# Nanobody variants against an Idiomarina loihiensis phosphoserine phosphatase

The target is phosphoserine phosphatase from Idiomarina loihiensis.

Target sequence: MKHSSGLIVFDMDSTLIHIECIDEIARLNNRYTKVSAITEAAMRGEIDFAESLTQRVACLEGIKESDLESLFSPIPFNPGAKELIQALQAAGWKTALVSGGFTWFANRVQAALNLDAVVANQLEVADGCLTGKVLGDIVDAQVKAEQLQQLAGHWNIPPDRTVAVGDGANDGLMLKAAAVGIAFNAKPALQAIADYSVNSNNLLEILGCLKQSELIEPVI

Starting nanobody, numbered sequentially rather than by an antibody scheme: QVQLQESGGGLVQAGGSLRLSCAASGFTLGGFLMGWYRQAPGKEREFVAWIYPNGDTIYADSVKGRFTISRDNAKNTVYLQMNSLKPEDTAVYYCARVVHFSGLGEDYWGQGTQVTVSS

Backbone model:
């Protein structure tokens, strides 16, 4: 096909990278037990999910922003991430990351992969330290789907040339909003609603899915 | 303590309808992703439907157009309206509170309710 422009949107944690950033931040200052207890309380129904996020981030107060560097030295990419993004960009695609994770990490992924856009939760920083607050609206499943649609509109990408990649139930609405939804090392329920599943731990295999959907040209 | 109690199952003839209810206690369900799953004899538990906090829904292809998931936050209850039932819908149906953030926790399951569709 001569029309090579498209949009691909990725989740970050457990999709582009193989770690969960909030857990790793909590470990830096011996806060993991407190963070885990809040998660368990939310899972027991003692606090709701939005309150759980706020309380978990509050546990991170005082952690130096500079200490976060050790988590991304090197950036823990899943195999094939760089190769996939480079191939799509060479084909004229827009590439974006929409994540319930944090902009400190997402911005560094953006720089390393030359992504066209990033949407993530913003950790407040004052005087070089995390304040324990999240700025702005929370990026949830609905926001992920809305951002995919808004980015496609912004770049004039036809709705039938949009792709979403994720691993969990929080990505379900985004995968359904895209023309092609791809489950990457995902929970079985997400695989059941996706157009393709990739279970090999290699993101470069997504190119095969895009060729099968006729969104990119096959290699001759 | 978190509890999910399913009800409304039973025996129904093919083409019939049932409405399943899932009463939640020990938490307020409106902020959570809630779902229905089912397990037929000798098979793995499979996804049926999700309802997100904002009210958006996703269905398995096998039930799309026949089943409707809904929620009443004032009653802390999730529903599954099942229409045009087929013998292949025979299963134990489970209500679940689904983990919808990465890397933490496990889904919480109810005890299940039996649905049997006779031909």
């Amino acid at each position: 096909m001569k029309h090579s422009s498209g949009l691909i949107v990725f989740d970050m944690d457990s999709t582009l990278i193989h770690i969960e950033c909030i857990d790793e931040i909590a470990r830096l200052n011996n806060r993991y037990t407190k963070v885990s207890a809040i998660t368990e309380a939310a899972m027991r129904g003692e606090i709701d999910f939005a309150e759980s996020l706020t309380q978990r981030v509050a546990c991170l107060e005082g952690i130096k922003e500079s200490d976060l560097e050790s988590l991304f030295s090197p950036i823990p990419f899943n195999p094939g991430a760089k190769e996939l993004i480079q191939a799509l960009q060479a084909a004229g695609w827009k590439t974006a990351l929409v994540s319930g994770g944090f902009t400190w990490f997402a911005n560094r992924v953006q720089a390393a992969l030359n992504l066209d856009a990033v949407v993530a939760n913003q950790l407040e920083v004052a005087d070089g330290c995390l304040t324990g607050k999240v700025l702005g609206d929370i990026v949830d499943a609905q926001v992920k789907a809305e951002q995919l649609q808004q980015l496609a509109g912004h770049w004039n990408i036809p709705p039938d040339r949009t792709v979403a990649v994720g691993d969990g139930a929080n990505d379900g609405l985004m995968l359904k909003a895209a023309a092609v939804g791809i489950a990457f090392n995902a929970k079985p329920a997400l695989q059941a609603i996706a157009d393709y599943s990739v279970n090999s731990n290699n993101l470069l295999e997504i190119l095969g899915c895009l060729k099968q959907s006729e969104l990119i040209e096959p290699v001759i | 303590q978190v509890q999910l109690q399913e009800s409304g199952g039973g025996l129904v003839q093919a083409g019939g309808s049932l409405r399943l209810s899932c009463a939640a206690s020990g938490f307020t369900l409106g902020g959570f992703l809630m779902g229905w799953y089912r397990q037929a004899p000798g098979k793995e538990r499979e996804f049926v439907a999700w309802i997100y906090p904002n009210g958006d829904t996703i269905y398995a292809d096998s039930v799309k157009g026949r089943f409707t998931i809904s929620r009443d936050n004032a009653k802390n209850t999730v529903y599954l309206q099942m229409n045009s039932l087929k013998p292949e819908d025979t299963a134990v149906y489970y209500c679940a509170r689904v983990v919808h953030f990465s890397g933490l926790g496990e889904d919480y399951w109810g005890q299940g309710t039996q649905v049997t569709v006779s031909s």

All structures and binding effects described here are computed predictions, not measurements.

## Trial 1: p.Val99Asn + p.His100Glu

With the starting design as the reference, what happens when two neighbouring CDR3 residues become an amide and an acid?

Result: The pair scores far above the start and becomes the reference. Asn99 keeps valine's contact with target Met43, and its backbone gains a hydrogen bond to target Lys187. Glu100 retains histidine's contact with target Phe49 but leaves Ala169 and Asn170. Binder Phe101 also gains target Ala42 and Ser52. The loop may be better seated, though neither edit can be credited alone.

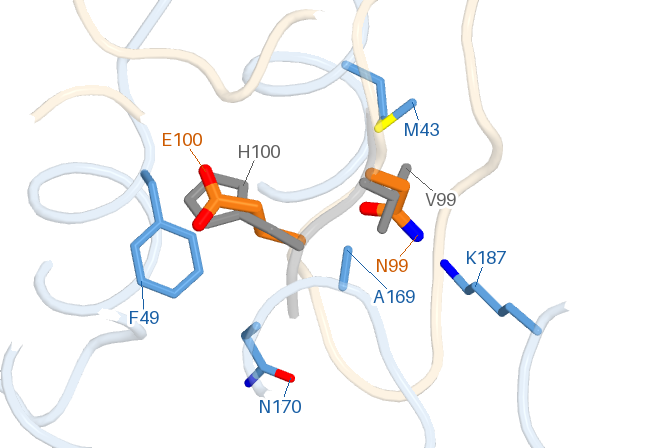
The p.Val99Asn + p.His100Glu edits near target Met43, Phe49 and Lys187, with old side chains gray, new ones orange and target residues blue. Each close-up shows one of several predicted models, with close polar atoms joined by dashes; the text goes by what most predictions agree on, which may be fewer bonds.

## Trial 2: p.Gly103Ser

How does the design fare when this CDR3 glycine acquires a small polar side chain?

Result: It scores about level with the reference, so Gly103 stays. Glycine only grazes target Glu20 and Asp23, whereas serine rests against Glu20 and hydrogen-bonds to target Asp23 and Arg56. Binder Val2 and Phe27 lose target Arg44 and Gly45, however, which may offset the new bonds.

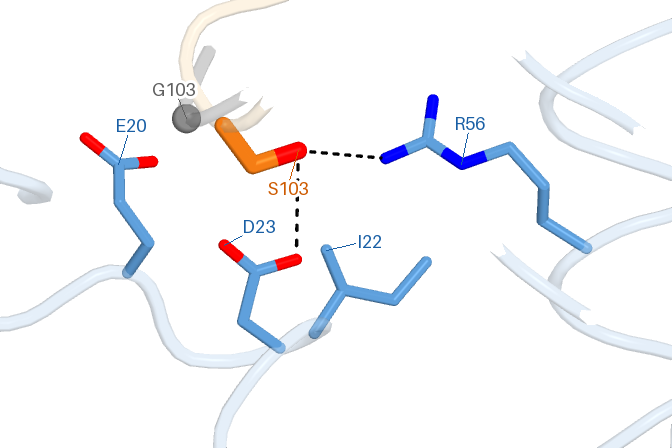
The p.Gly103Ser edit with target Glu20, Ile22, Asp23 and Arg56.

## Trial 3: p.Glu106Asp

Does shortening an acidic CDR3 side chain matter?

Result: The edit is predicted to be tolerated, and the reference is unchanged. Either acid merely brushes target Met43, so keeping the charge while removing a methylene group plausibly changes little.

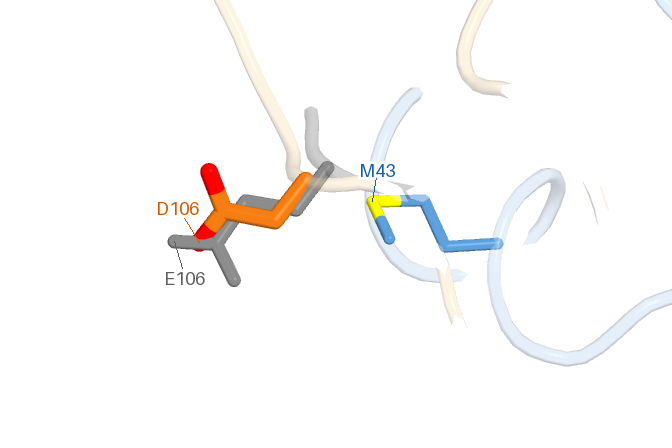
The p.Glu106Asp edit beside target Met43.

## Trial 4: p.Ile58Gln + p.Gly105Val

What follows from making a CDR2 residue polar while giving a CDR3 glycine a branched side chain?

Result: The pair is predicted to be severely damaging and is dropped. In the reference, Ile58 lies against target Gly172, Leu173, Lys176 and Ile193, while Gly105 hardly reaches target Met43. The variant cannot be placed reliably, so its contacts are unknown. Glutamine may suit that largely nonpolar patch poorly, or valine may restrict the loop's shape; the trial does not separate these possibilities.

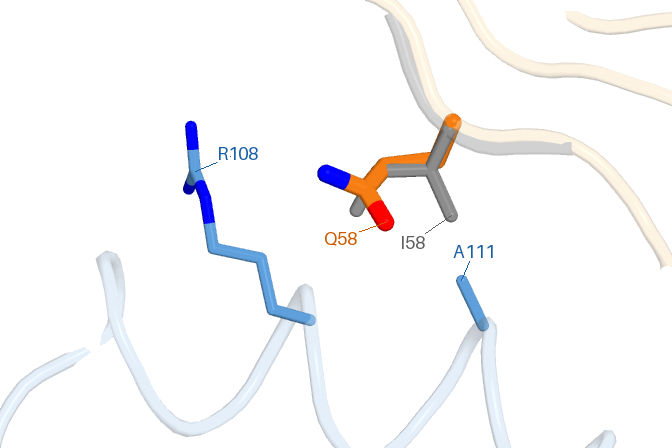
The p.Ile58Gln edit with target Arg108 and Ala111, the old binder overlaid on the new pose.

## Trial 5: p.Leu104Arg

What is the effect of exchanging a hydrophobic CDR3 residue for a positive one?

Result: The variant is a better predicted binder and takes over as the reference. Leucine touches target Tyr32, Ser36 and Thr39; arginine instead forms a salt bridge with target Asp23. Binder Ser102 also gains a hydrogen bond to target Asp167. Pairing a long cationic side chain with a target acid is a likely source of the gain.

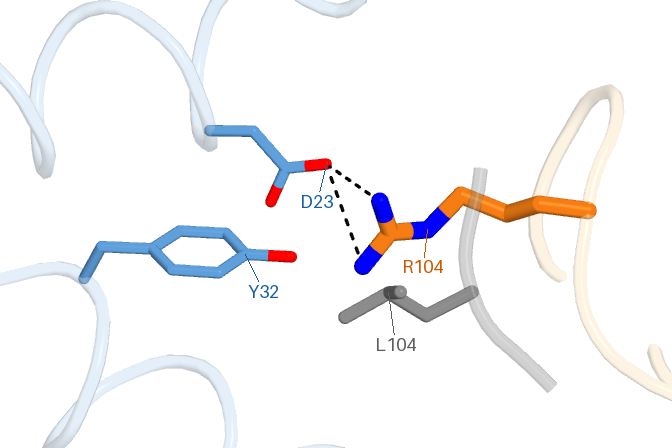
The p.Leu104Arg edit with target Asp23 and Tyr32, the old binder overlaid on the new pose.

## Trial 6: p.Glu106Met

How does an uncharged side chain compare with the acid at CDR3 position 106?

Result: Methionine scores below the reference, and Glu106 stays. The glutamate's faint contact with target Met43 gives way to no lasting target contact. Elsewhere, binder Trp50, Arg97 and Phe101 lose packing against target Leu190, Met43 and Thr39, respectively, although other contacts form. Since aspartate is tolerated in trial 3, charge or polarity here may support the loop indirectly.

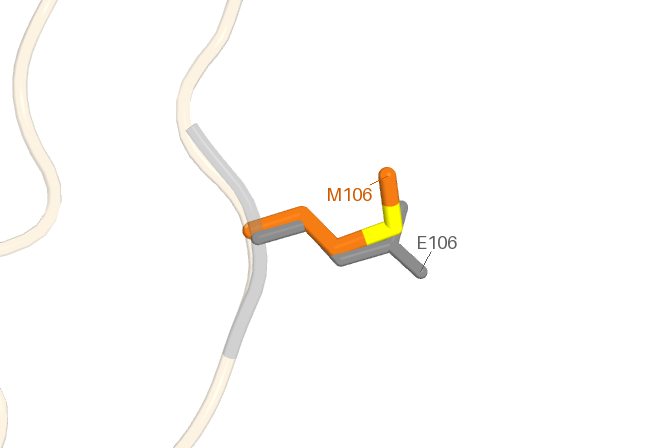
The p.Glu106Met edit, with no target residue near enough to draw.

## Trial 7: p.Gly103Ser

What does serine at CDR3 position 103 do now that Arg104 is its neighbour?

Result: This time it is predicted to stabilize the complex, and it joins the reference. Gly103, which in this background hydrogen-bonds through its backbone to target Asp167, becomes a serine that packs against that residue. Binder Ser102 loses hydrogen bonds to target Glu20 and Asp167, so the contacts do not readily explain the gain. Only position 104 differs from trial 2, suggesting that arginine places the loop where serine is useful.

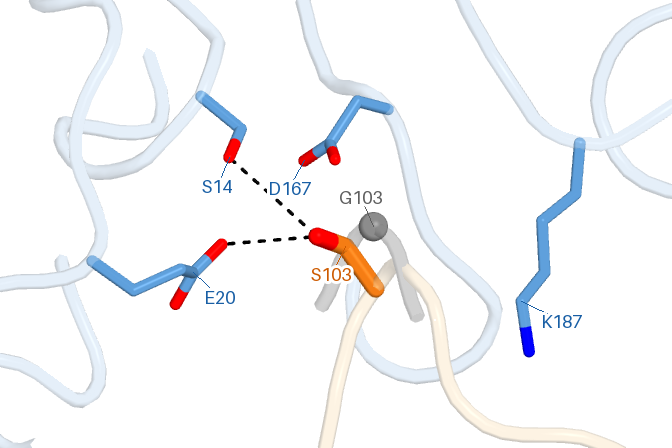
The p.Gly103Ser edit among target Ser14, Glu20, Asp167 and Lys187.

## Trial 8: p.Phe101Tyr

What comes of adding a hydroxyl to this CDR3 aromatic ring?

Result: The variant is about as likely to bind, by the model, and Phe101 is retained. Tyrosine preserves the contacts with target Ala42, Met43, Phe49 and Ser52, adds Thr39, and hydrogen-bonds to the Phe49 backbone. Binder Asp107 loses its salt bridge to target Lys187. The shared ring probably does most of the work on this helical surface.

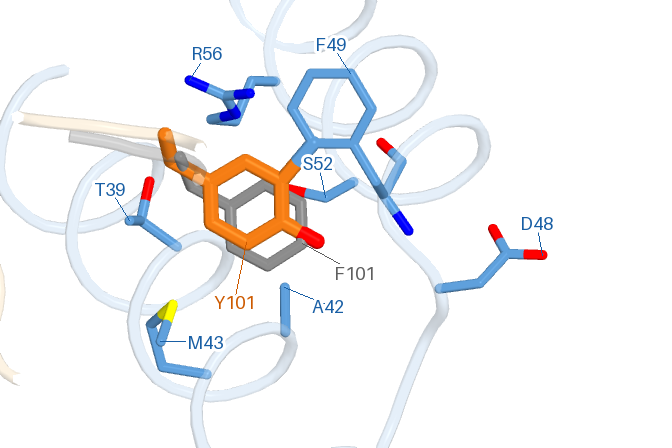
The p.Phe101Tyr edit with target residues including Thr39, Ala42, Met43, Phe49 and Ser52.

## Trial 9: p.Asn54Thr

How does threonine compare with asparagine in CDR2?

Result: The two score about the same, leaving the reference as it is. Threonine still touches target Gln142 but lacks asparagine's hydrogen bond to it. The binder shifts, bringing its Phe32 and Arg97 against target Glu51 while its Val2 and Phe27 lose contacts. The hydrogen bond appears dispensable or compensated.

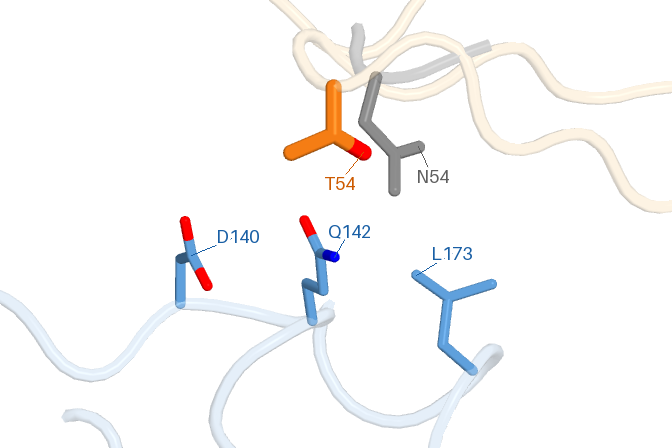
The p.Asn54Thr edit near target Asp140, Gln142 and Leu173.

## Trial 10: p.Gly26Asn

Does giving a CDR1 glycine an amide side chain alter the prediction?

Result: The edit is predicted to be neutral and is not carried forward. Both residues only skim target Arg44 and Gly45, so this position probably lies too far toward the rim for the amide to contribute.

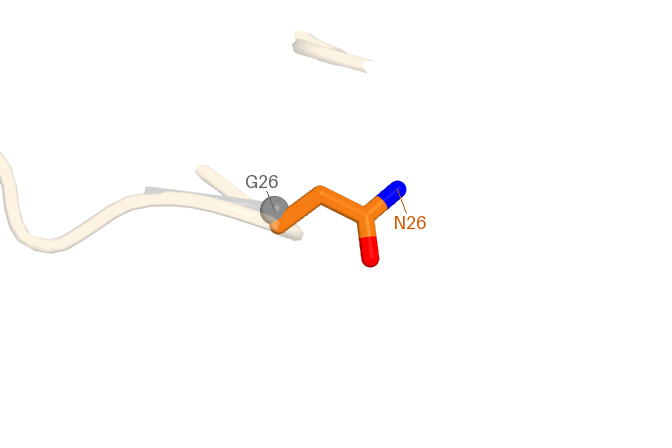
The p.Gly26Asn edit, with no target residue within drawing range.

## Trial 11: p.Arg97Trp

What happens when a large aromatic replaces the arginine at the start of CDR3?

Result: The variant scores on a par with the reference, which keeps Arg97. Arginine lies against target Met43 and Arg44 and hydrogen-bonds to the Met43 backbone. Tryptophan lies against target Ala42 and Met43 and bonds to the Ala42 backbone. Both offer bulk and a hydrogen-bond donor, which may matter more here than charge.

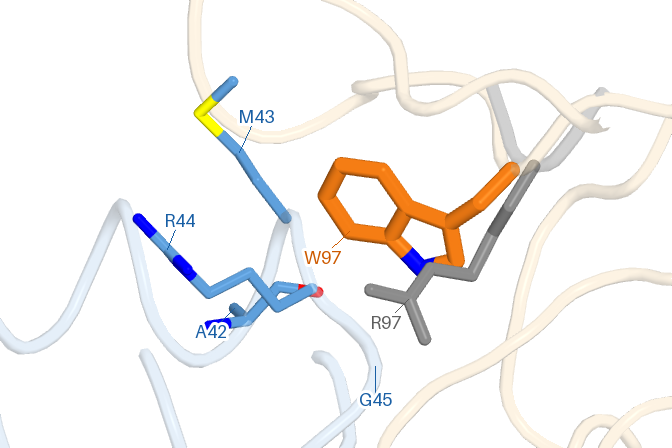
The p.Arg97Trp edit alongside target Ala42, Met43, Arg44 and Gly45.

## Trial 12: p.Asn54Tyr + p.Asn99Trp

How does the complex respond when asparagines in CDR2 and CDR3 both become aromatic?

Result: The variant is a far poorer predicted binder and is set aside. Tyr54 loses the hydrogen bond to target Gln142 and scarcely reaches that residue. Trp99 keeps the contact with target Met43 and the backbone bond to target Lys187, and adds target Thr39 and Phe49. Meanwhile, binder Phe101 loses target Ala42 and Ser52, suggesting that tryptophan crowds it. Trial 9 argues against the lost Gln142 bond as the sole cause, but tyrosine's bulk could still contribute.

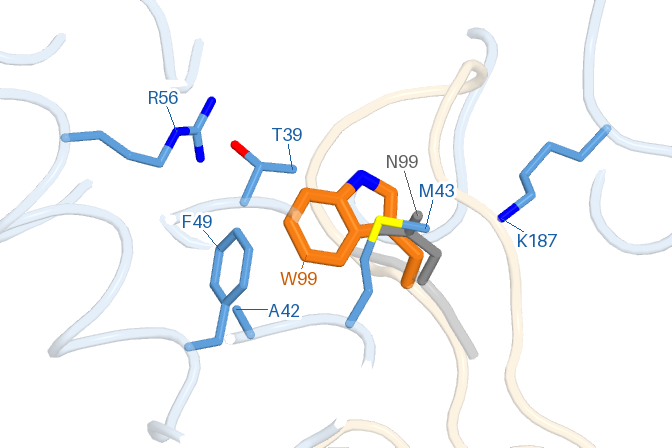
The p.Asn99Trp edit with target residues including Thr39, Met43, Phe49 and Lys187.

## Trial 13: p.Tyr108Trp

What does a larger ring do at the end of CDR3?

Result: It is predicted to be tolerated without benefit, so Tyr108 remains. Either ring makes only glancing contact with target Met43, and the extra surface apparently goes unused.

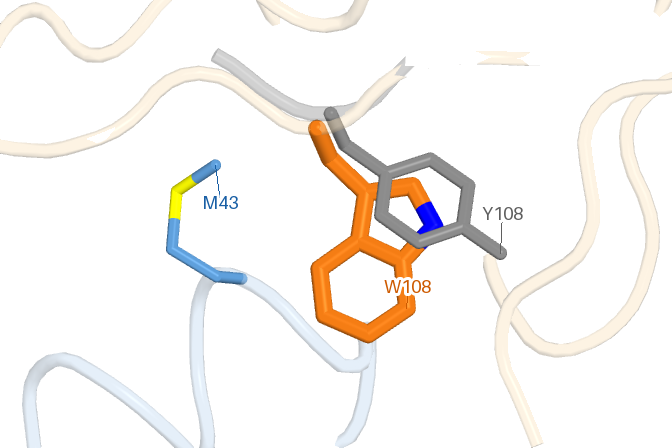
The p.Tyr108Trp edit beside target Met43.

## Trial 14: p.Glu100Thr

How does a short, neutral side chain fare at CDR3 position 100?

Result: It scores much like the reference, and Glu100 is kept. Threonine holds the contact with target Phe49 and adds Ala169 and Asn170, while binder Asn99 loses target Met43 and binder Asp107 loses its salt bridge. A negative charge at position 100 therefore seems unnecessary.

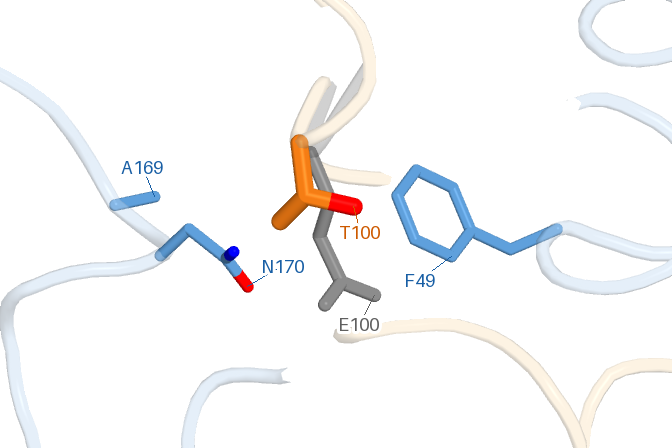
The p.Glu100Thr edit with target Phe49, Ala169 and Asn170.

## The design with p.Val99Asn + p.His100Glu + p.Gly103Ser + p.Leu104Arg

The best design overall carries the edits from trials 1, 5 and 7. It scores far above the start, and its interface is predicted with confidence.

Its sequence: QVQLQESGGGLVQAGGSLRLSCAASGFTLGGFLMGWYRQAPGKEREFVAWIYPNGDTIYADSVKGRFTISRDNAKNTVYLQMNSLKPEDTAVYYCARVNEFSSRGEDYWGQGTQVTVSS

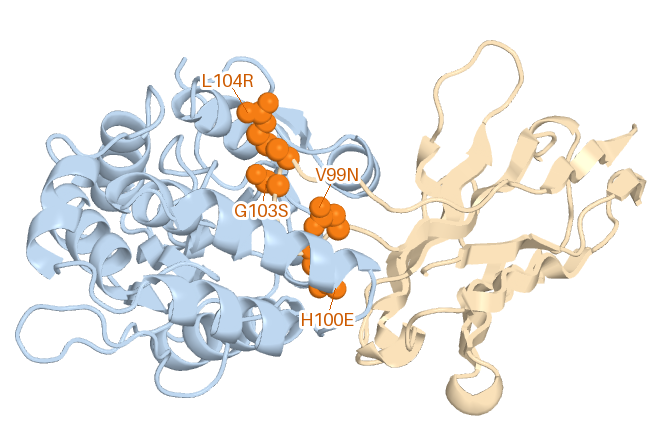
The whole final complex, with the target pale blue, the binder pale orange and side chains that differ from the start as orange spheres.

## What this target wants from a binder

The predictions favor a CDR3 that combines aromatic packing with polar contacts. Binder position 101 suits phenylalanine or tyrosine, set against target Ala42, Met43, Phe49 and Ser52. Arginine is favored at 104, where it can pair with target Asp23, although that bridge is not among the final design's modelled contacts. With Arg104 present, serine is favored at 103, beside target Asp167. Binder Asn99 is favored together with glutamate or threonine at 100, and position 97 accepts arginine or tryptophan.

A second modelled patch sets binder Tyr37, Phe47, Trp50, Tyr52 and Ile58 against the target helices bearing Ala169, Leu173, Ala189 and Ile193. Aromatic and hydrophobic side chains appear to suit it, though none of these positions is tested alone.

The predictions disfavor methionine in place of an acid at binder position 106, and strongly disfavor Gln58 with Val105 and Tyr54 with Trp99. Extra bulk at rim positions 26 and 108 brings no predicted gain, and added contacts are best judged alongside what the rest of the binder gives up.